The target was the MHD domain of SH3-containing GRB2-like protein 3-interacting protein 1 from Pongo abelii. Its site consisted mostly of strands, with neighbouring loops, and the binder was a 114-residue nanobody. All structures and binding outcomes described here came from computational prediction, and none was measured.

Target sequence: TLPVAAAFTETVNAYFKGADPSKCIVKITGEMVLSFPAGITRHFANNPSPAALTFRVINFSRLEHVLPNPQLLCCDNTQNDANTKEFWVNMPNLMTHLKKVSEQKPQATYYNVDMLKYQVSAQGIQSTPLNLAVNWRCEPSSTDLRIDYKYNTDAMTTAVALNNVQFLVPIDGGVTKLQAVLPPAVRNAEQQRILWKIPDISQKSENGGVGSLLARFQLSEGPSKPSPLVVQFTSEGSTLSGCDIELVGAGYRFSLIKKRFAAGKYLAD

Starting nanobody: DVQLQESGGGLVQAGGSLRLSCAASGSTGNIEMMGWWRQAPGKEREFVARILASGRTKLADSVKGRFTISIDSAENTLALQMNRLKPEDTAVYYCFAIPRWLYWGQGTQVTVSS

The two are predicted to dock like this:
């Protein structure tokens, strides 16, 4: 059987307004990619009628605005289970595509081929893996900032750590002194920004991944006009959608199914 | 708002002990965390210890095993017991508290002579 890898890569975009969870806006997008080993082009050259590549996407019901690759995928109209969807690959088009990319990238060890793009149904703050609440106290000579965060496993298919978590906070008003900050943060005085870095947040973190970031700034040209802060993180081993994939028929096997998500435009103010 | 008053600093020989106190006044209901920072001349401010309302504590690696943080609930007073002091512990020690925002005191000087 020929090895093929699959990867689901999802992006969560969110906006948190103050400390009001009812005003959280969330958009989750994703893509599924198949990866073929570079030797596949020689295999197809030696076997011009290869086995059909057919796969089934599981837990399909949460996906919205699904866009299959129009040149490569055909949809099966069989509606046996609303929660699954079967696709088969236009093999002549795949073979032509792989030949072309192999000529463009002759040293590559594998070729990635985009198969699906989609959105994931979301229900506000219930669908965000890191929930945020932000409070500002802006006065002419000082600004206080409090960020409360909460790790949310209910947003994930499988509980996984959020890695390399960063909070980037712009502060205007002519910051003259960082009077107090907890936990420690990196200050960029030239760009009037403060950055908190947390290596990971998970249920194994102190207080189950619930915490606070606090700062007090002394200002020369206050009061501040708060701008949205930006959060970044990545995660491996889970999806927000719950999607999975299996092959139908013979000829191919999955050597790897990779699942990951990351913050996209992840804002609070 | 919360006002914090540190006391108990002073001069001590290496190997000695000091006990710092921090009294909180004002709007002291629902304090979530209290703790200590220190700043030595020419150095950046350094975290020392904190205690949560639950009683859970955290200490910097540099002071673990030598310092103890506690709250006297009858007096609403934070304490830092500092044992086996070293010259490198010389600094101004600041108390901080988080009822909702971050507040801190004026500091108390600790000097450890060799």
């Amino acid at each position: 059987t020929l090895p093929v890898a699959a990867a689901f890569t999802e992006t969560v975009n969110a906006y948190f307004k103050g400390a009001d969870p009812s005003k959280c806006i969330v958009k989750i997008t994703g893509e599924m990619v198949l990866s073929f080993p570079a030797g596949i082009t020689r295999h197809f050259a030696n076997n011009p009628s290869p086995a059909a590549l057919t796969f089934r996407v599981i837990n399909f019901s949460r996906l919205e605005h699904v866009l299959p690759n129009p040149q490569l995928l055909c949809c099966d109209n069989t509606q046996n289970d609303a929660n699954t969807k079967e696709f088969w690959v236009n093999m002549p088009n795949l073979m032509t595509h792989l030949k072309k990319v192999s000529e463009q990238k002759p040293q590559a060890t594998y070729y990635n081929v985009d198969m699906l793009k989609y959105q994931v149904s979301a229900q506000g703050i219930q669908s965000t893996p890191l929930n945020l609440a932000v409070n500002w106290r802006c006065e002419p000579s000082s600004t206080d900032l409090r960020i409360d965060y909460k790790y949310n496993t209910d947003a994930m298919t499988t509980a996984v750590a959020l890695n390399n978590v960063q909070f980037l906070v712009p502060i205007d008003g002519g910051v003259t002194k960082l009077q107090a900050v907890l936990p420690p943060a990196v200050r960029n005085a030239e760009q009037q920004r403060i950055l908190w870095k947390i290596p990971d947040i998970s249920q194994k973190s102190e207080n189950g991944g619930v915490g606070s970031l606090l700062a007090r700034f002394q200002l020369s040209e206050g009061p501040s006009k708060p701008s949205p802060l930006v959060v970044q993180f990545t995660s491996e081993g889970s999806t927000l959608s719950g999607c999975d994939i299996e092959l139908v028929g013979a000829g191919y096997r999955f050597s790897l199914i990779k699942k990951r998500f990351a913050a996209g435009k992840y804002l609070a103010d | 708002d919360v006002q914090l008053q540190e006391s108990g600093g002073g001069l001590v020989q290496a190997g000695g002990s000091l006990r710092l106190s921090c009294a909180a006044s004002g709007s002291t209901g629902n304090i979530e965390m209290m703790g200590w920072w220190r700043q030595a001349p020419g150095k950046e401010r350094e975290f020392v210890a904190r205690i949560l309302a639950s009683g859970r504590t955290k200490l910097a690696d540099s002071v673990k095993g030598r310092f103890t943080i506690s709250i006297d609930s009858a007096e609403n007073t934070l304490a830092l017991q500092m044992n086996r002091l070293k010259p490198e512990d010389t600094a101004v020690y600041y108390c901080f508290a988080i009822p909702r925002w971050l507040y801190w005191g004026q500091g108390t000087q600790v000097t450890v002579s060799s």

Residues are numbered sequentially along each chain, without an antibody numbering scheme. At the start, the nanobody's CDR3 lay across the target's strands from Asn135 to Arg137, Asp144 to Arg146 and Ala180 to Leu182, and also reached target Leu214. Binder Asp1, Glu32 and Arg50 formed salt bridges with target Arg137, Arg146 and Glu206, respectively.

Design 1 combined L52R and T57V in CDR2 with R100G and L102M in CDR3, and was predicted to improve binding. Binder Leu52 had made no steady contact, whereas arginine paired with the negatively charged target Glu206. Gly100 gave up arginine's hydrogen bond to target Asn135 but kept the backbone bond to target Arg146. Met102 packed against target Ala180 and Leu214, losing Val181, and position 57 stayed off the interface. Elsewhere, binder Trp104 gained contact with target Arg216, and binder Asp1 lost its salt bridge. Removing a positive charge beside target Arg146 may have helped, but no substitution could be credited alone. This design became the current lead.

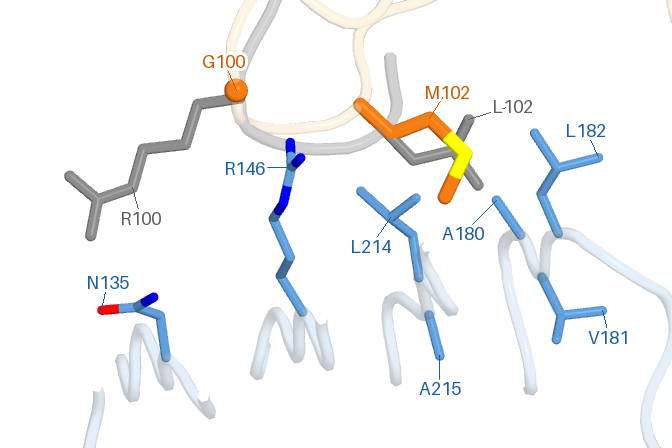
L102M and R100G near target Asn135, Arg146, Ala180 and Leu214, with old side chains gray, new ones orange and target residues blue. In every panel, a dashed line is a polar contact in that particular model; the text counts only contacts that most of the models share.

Design 2, with N30G in CDR1 and R56A in CDR2, was also predicted to improve binding. Neither residue at position 30 contacted the target steadily. Binder Arg56 had packed against target Glu206 and formed a salt bridge with it, while alanine only grazed it. The contacts did not explain the gain, although binder Arg50 and Arg52 may already have satisfied that glutamate. Both substitutions were carried forward.

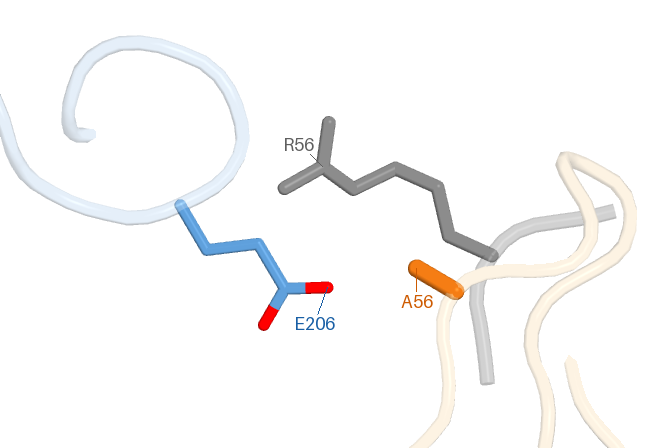
R56A beside target Glu206.

In design 3, the CDR3 substitutions F96Y, I98L and G100K were predicted to impair binding severely. No reliable pose emerged. In the current lead, binder Phe96 and Ile98 rested on target Leu182 and Leu214. An added hydroxyl or different branching could have disturbed this hydrophobic fit, and lysine could have been repelled by target Arg146. The lead was kept.

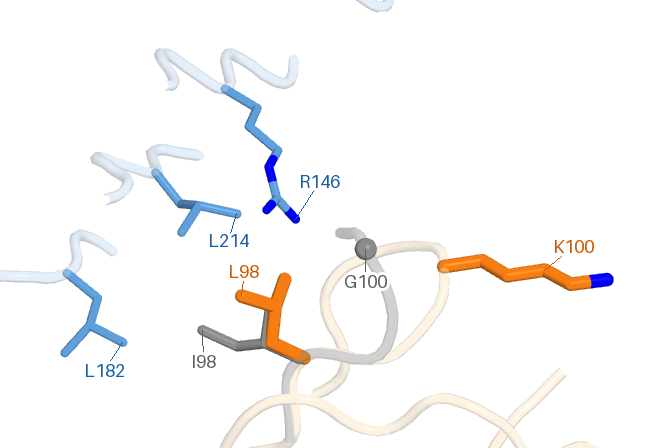
G100K and I98L, overlaid on the earlier design's pose, with target Arg146, Leu182 and Leu214.

Design 4 introduced R52L, W101I and M102L, which together were predicted to impair binding greatly. Its placement on the target was uncertain. In the lead, binder Trp101 spread across the target strands bearing Asn135 and Arg146, a surface that isoleucine was probably too small to cover. The changes also removed the charge facing target Glu206 and the methionine lying against target Ala180, Leu214 and Ala215. None was retained.

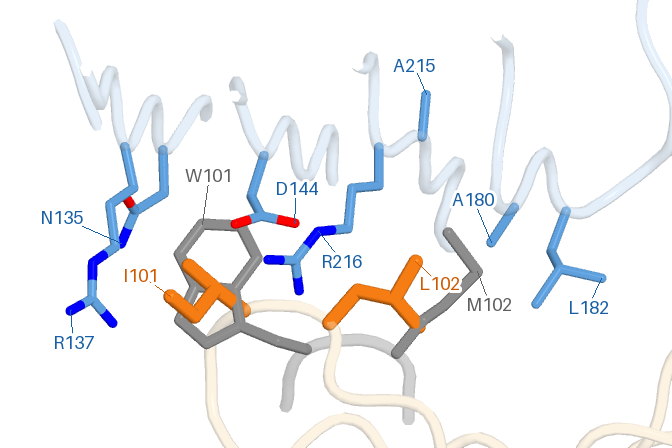
W101I and M102L among target Asn135, Arg137, Asp144, Ala180 and Arg216.

R52L, G100F, W101F and M102L made up design 5, which was predicted to impair binding. Binder Leu52 lost target Glu206. Phe100 added packing on target Asn135 and Arg146, while Phe101 kept most of tryptophan's contacts but missed target Trp136. Leu102 gained target Val181 but lost Ala215 and the backbone bond to Arg216.

Binder Asp1 and Tyr103 picked up polar contacts with target Arg137. However, binder Trp37 and Trp104 lost some packing, and binder Arg45 approached the like-charged target Lys177. The losses apparently outweighed the gains, and the lead stood.

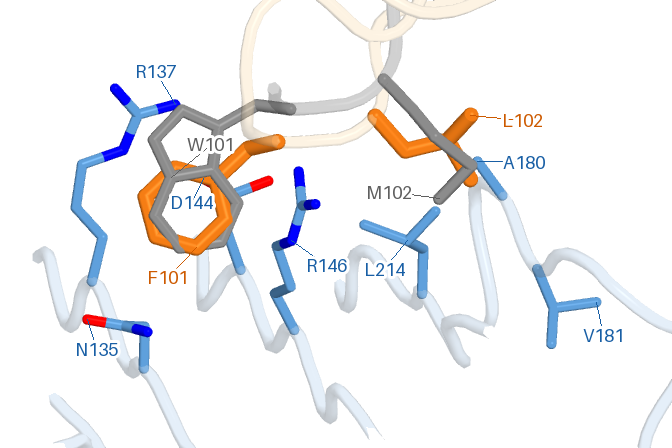
W101F and M102L with target Asn135, Arg137, Arg146, Ala180, Val181 and Leu214.

Design 6 carried R52H alone and was predicted to leave binding essentially unchanged. The shorter, mostly neutral histidine only brushed target Glu206, where arginine had packed and formed a salt bridge. That bridge therefore seemed dispensable, perhaps because binder Arg50 paired with the same residue. Arg52 stayed in the current lead.

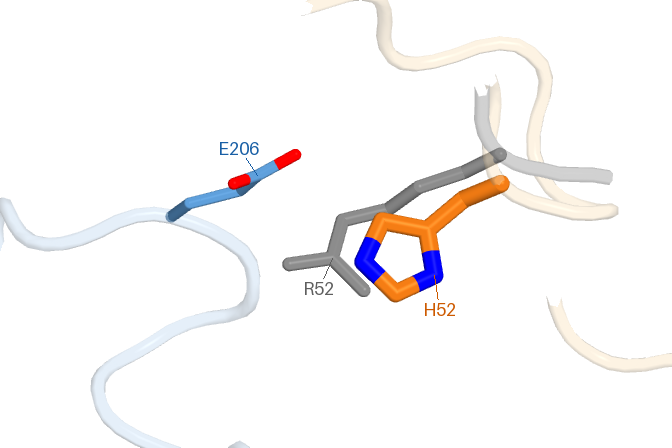
R52H beside target Glu206.

For design 7, the single CDR1 substitution M33A was predicted to impair binding sharply. No dependable pose remained, although binder Met33 had made only a glancing contact with target Leu182. So small a contact did not account for the loss. The methionine may have supported the neighbouring binding loops, and it was kept.

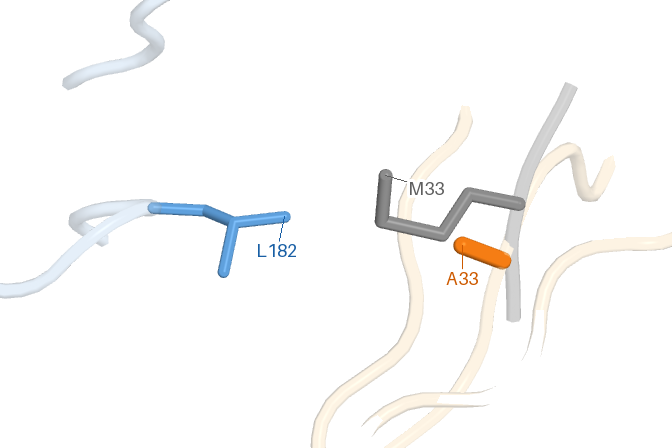
M33A near target Leu182.

Design 8 paired I98Y with G100R and was predicted to impair binding heavily. The complex could not be modelled with confidence. Tyrosine may have been too bulky where binder Ile98 met target Leu214. Arginine at position 100 had been compatible with a pose in the starting nanobody, which cast more suspicion on the tyrosine without isolating it. Both were discarded.

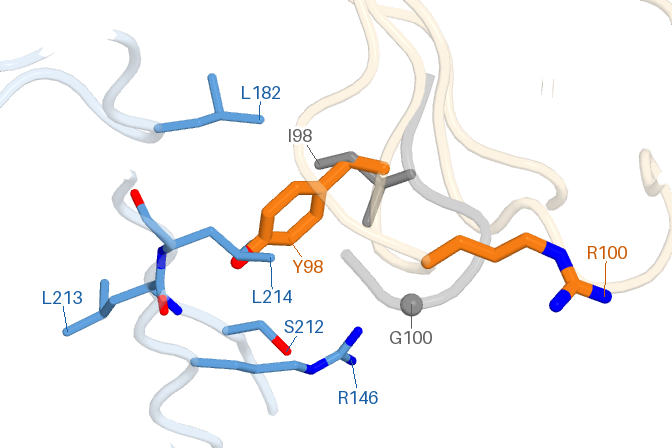
I98Y and G100R, overlaid on the earlier design's pose, with target Arg146, Leu182, Ser212 and Leu214.

A53P and K58L in CDR2, together with I98V in CDR3, were predicted to improve binding in design 9. Positions 53 and 58 had no steady target contact before or after. Binder Val98 packed on target Leu214 as isoleucine had, retaining the branch near the backbone with one less carbon. Proline may have stiffened CDR2, but the contacts offered no clear explanation. This became the current lead.

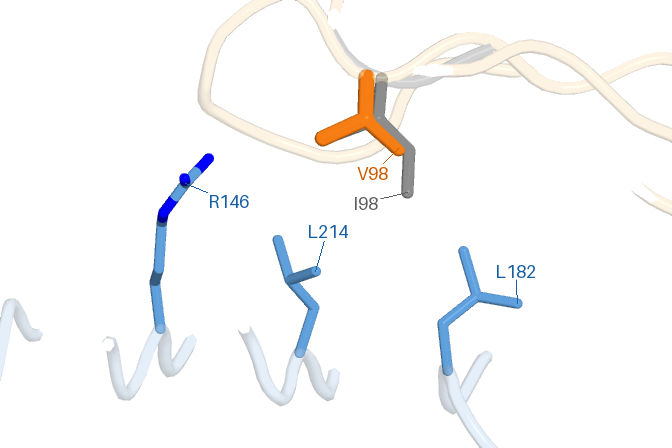
I98V with target Arg146, Leu182 and Leu214.

Design 10 made only W101F and was predicted to impair binding substantially. Phenylalanine still packed on target Asn135, Arg137, Asp144, Leu145 and Arg146, but no longer reached Trp136. Binder Phe47 also lost contact with target Pro184. Tryptophan's larger ring system appeared to fill this patch better, so it was retained.

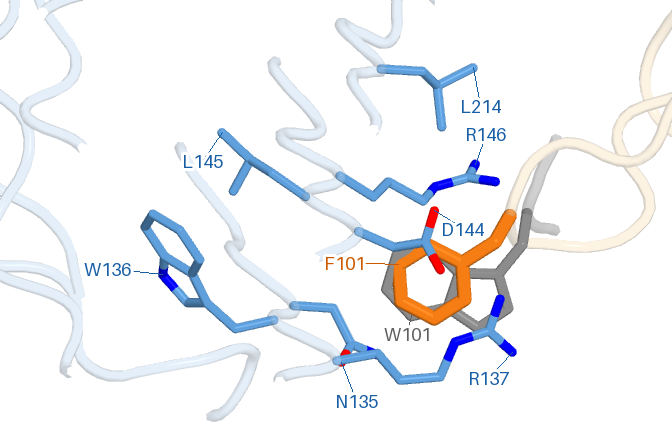
W101F against target Asn135 to Arg137, Asp144 to Arg146, and Leu214.

With R50F, F96L, V98Y and G100S, design 11 was predicted to impair binding severely. It had no trustworthy pose. Phenylalanine could not reproduce binder Arg50's salt bridge to target Glu206, leucine removed the ring lying on target Leu182, and tyrosine again put bulk beside target Leu214. Serine added a small polar group near target Arg146. The causes could not be separated, and the lead was unchanged.

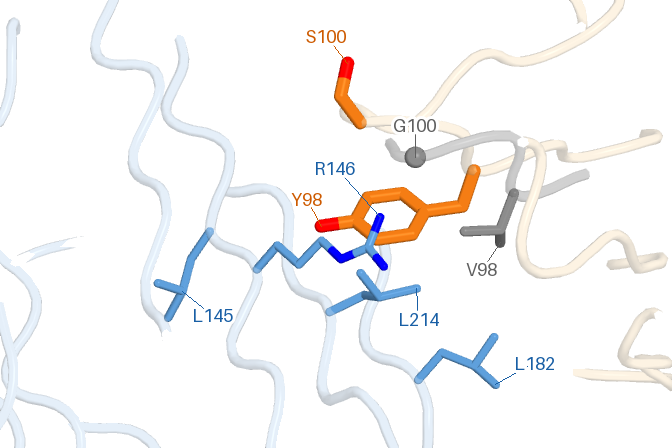
V98Y and G100S near target Leu145, Arg146, Leu182 and Leu214.

Design 12 comprised V57T, L58K, W101T and M102L, and a large impairment of binding was predicted. Positions 57 and 58 remained clear of the target. Binder Thr101 made only faint contact with target Asp144, Leu214 and Arg216, giving up tryptophan's broad packing. Leu102 preserved most of methionine's contacts, apart from target Ala215. Given design 10, losing the tryptophan was the likeliest cause. The design was set aside.

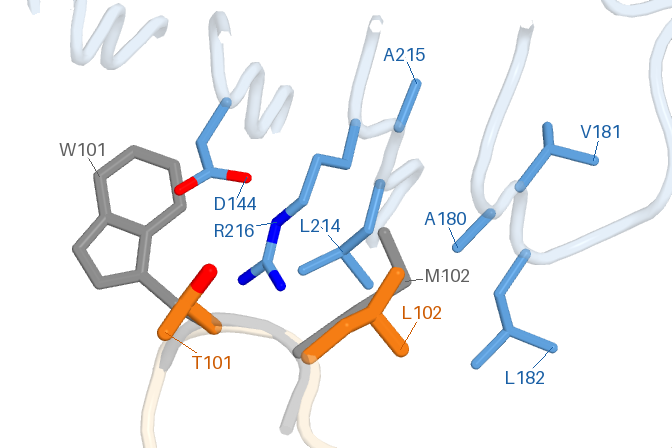
M102L and W101T with target Asp144, Ala180, Leu182, Leu214, Ala215 and Arg216.

In design 13, F96L, V98R and G100Y were predicted to impair binding strongly. Binder Leu96 lost target Leu182, and Arg98 brought a charged side chain against the hydrophobic target Leu214. Tyr100 packed on target Asn135 and Arg146 and hydrogen-bonded to Asn135. The pose shifted, however, and binder Trp37, Phe47 and Trp104 lost contact with target Ala180, Pro184 and Arg216, respectively. Disrupted hydrophobic packing plausibly outweighed the tyrosine's additions, and the lead remained in place.

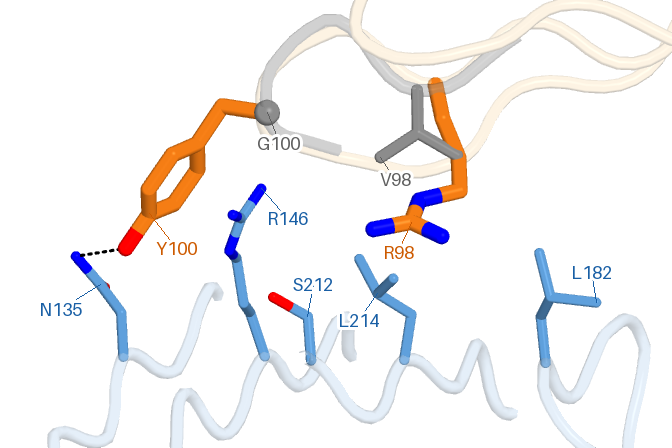
V98R and G100Y with target Asn135, Arg146, Leu182, Ser212 and Leu214.

Design 14, containing F96Q and G100S, was predicted to impair binding greatly. No confident placement was found. Glutamine put a polar amide where binder Phe96 had covered target Leu182, a likely mismatch, although a contribution from serine could not be excluded. Neither substitution was adopted.

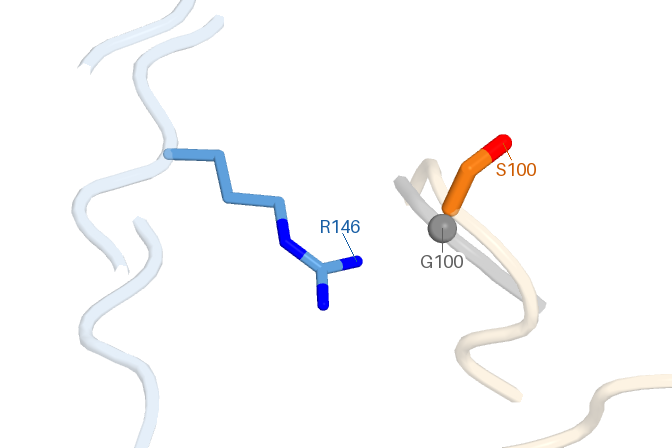
G100S beside target Arg146.

G100F alone, in design 15, was predicted to improve binding. Binder Phe100 preserved the backbone hydrogen bond to target Arg146 and added packing against that residue and target Asn135. An uncharged aromatic ring can lie along arginine's side chain without repulsion, which may explain the benefit. The same contacts had appeared in design 5, where the accompanying changes probably masked their value. This design became the current lead.

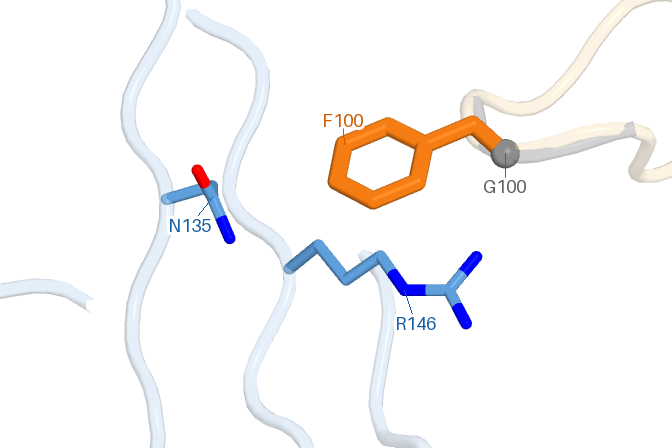
G100F with target Asn135 and Arg146.

Design 16 applied W101F to that lead and was predicted to impair binding. Contact with target Trp136 was lost again. Binder Tyr103 gained a hydrogen bond to target Arg137, but binder Trp37 and Arg52 lost their packing on target Leu182 and Glu206, respectively. The penalty was smaller than in design 10, possibly because Phe100 offered partial compensation. Trp101 was kept.

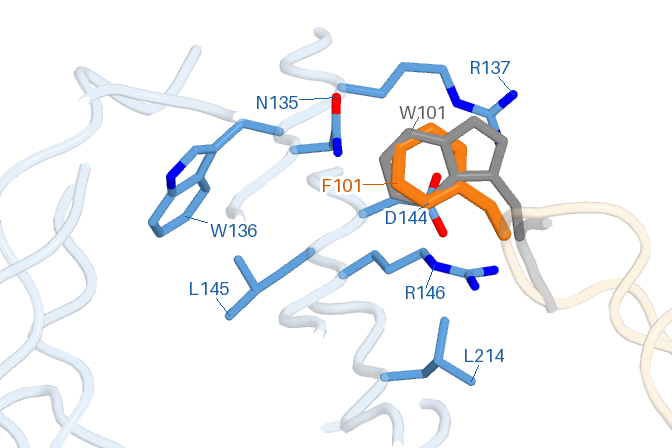
W101F against target Asn135 to Arg137, Asp144 to Arg146, and Leu214.

Design 15 was the best overall, with a confidently modelled interface and much better predicted binding than the start. It carried N30G, L52R, A53P, R56A, T57V, K58L, I98V, R100F and L102M.

Final nanobody: DVQLQESGGGLVQAGGSLRLSCAASGSTGGIEMMGWWRQAPGKEREFVARIRPSGAVLLADSVKGRFTISIDSAENTLALQMNRLKPEDTAVYYCFAVPFWMYWGQGTQVTVSS

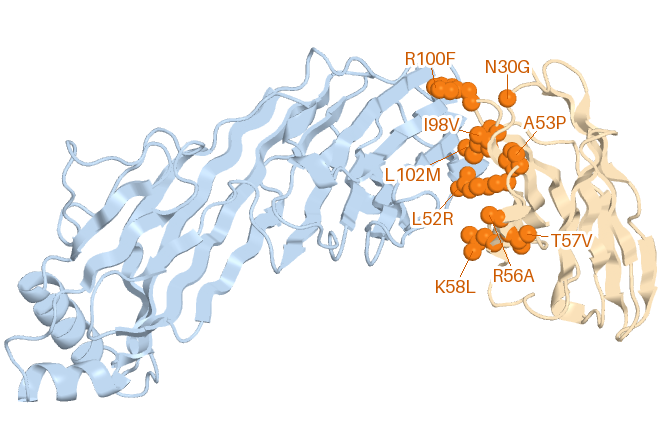
The whole final complex, with the target pale blue, the binder pale orange and side chains that differ from the start as orange spheres.

For this target, the predictions favored an aromatic and hydrophobic CDR3. The clearest preferences were tryptophan at binder position 101, spanning the target strands around Trp136 and Arg146, and phenylalanine at 100, packing on target Asn135 and Arg146. Methionine at 33 also mattered despite its slight contact. Evidence from combined substitutions favored phenylalanine at 96 on target Leu182, valine or isoleucine at 98 on target Leu214, and methionine at 102 along target Ala180 and Ala215.

Around this core, binder Trp37, Phe47 and Trp104 supplied framework packing, binder Arg45 hydrogen-bonded to the backbone of target Gln179, and binder Glu32 and Arg50 paired with target Arg146 and Glu206. Additional positive charge near that glutamate appeared optional. The predictions argued against smaller side chains at 101 or alanine at 33 and, less directly, against replacing Phe96 or placing bulky or charged residues at 98.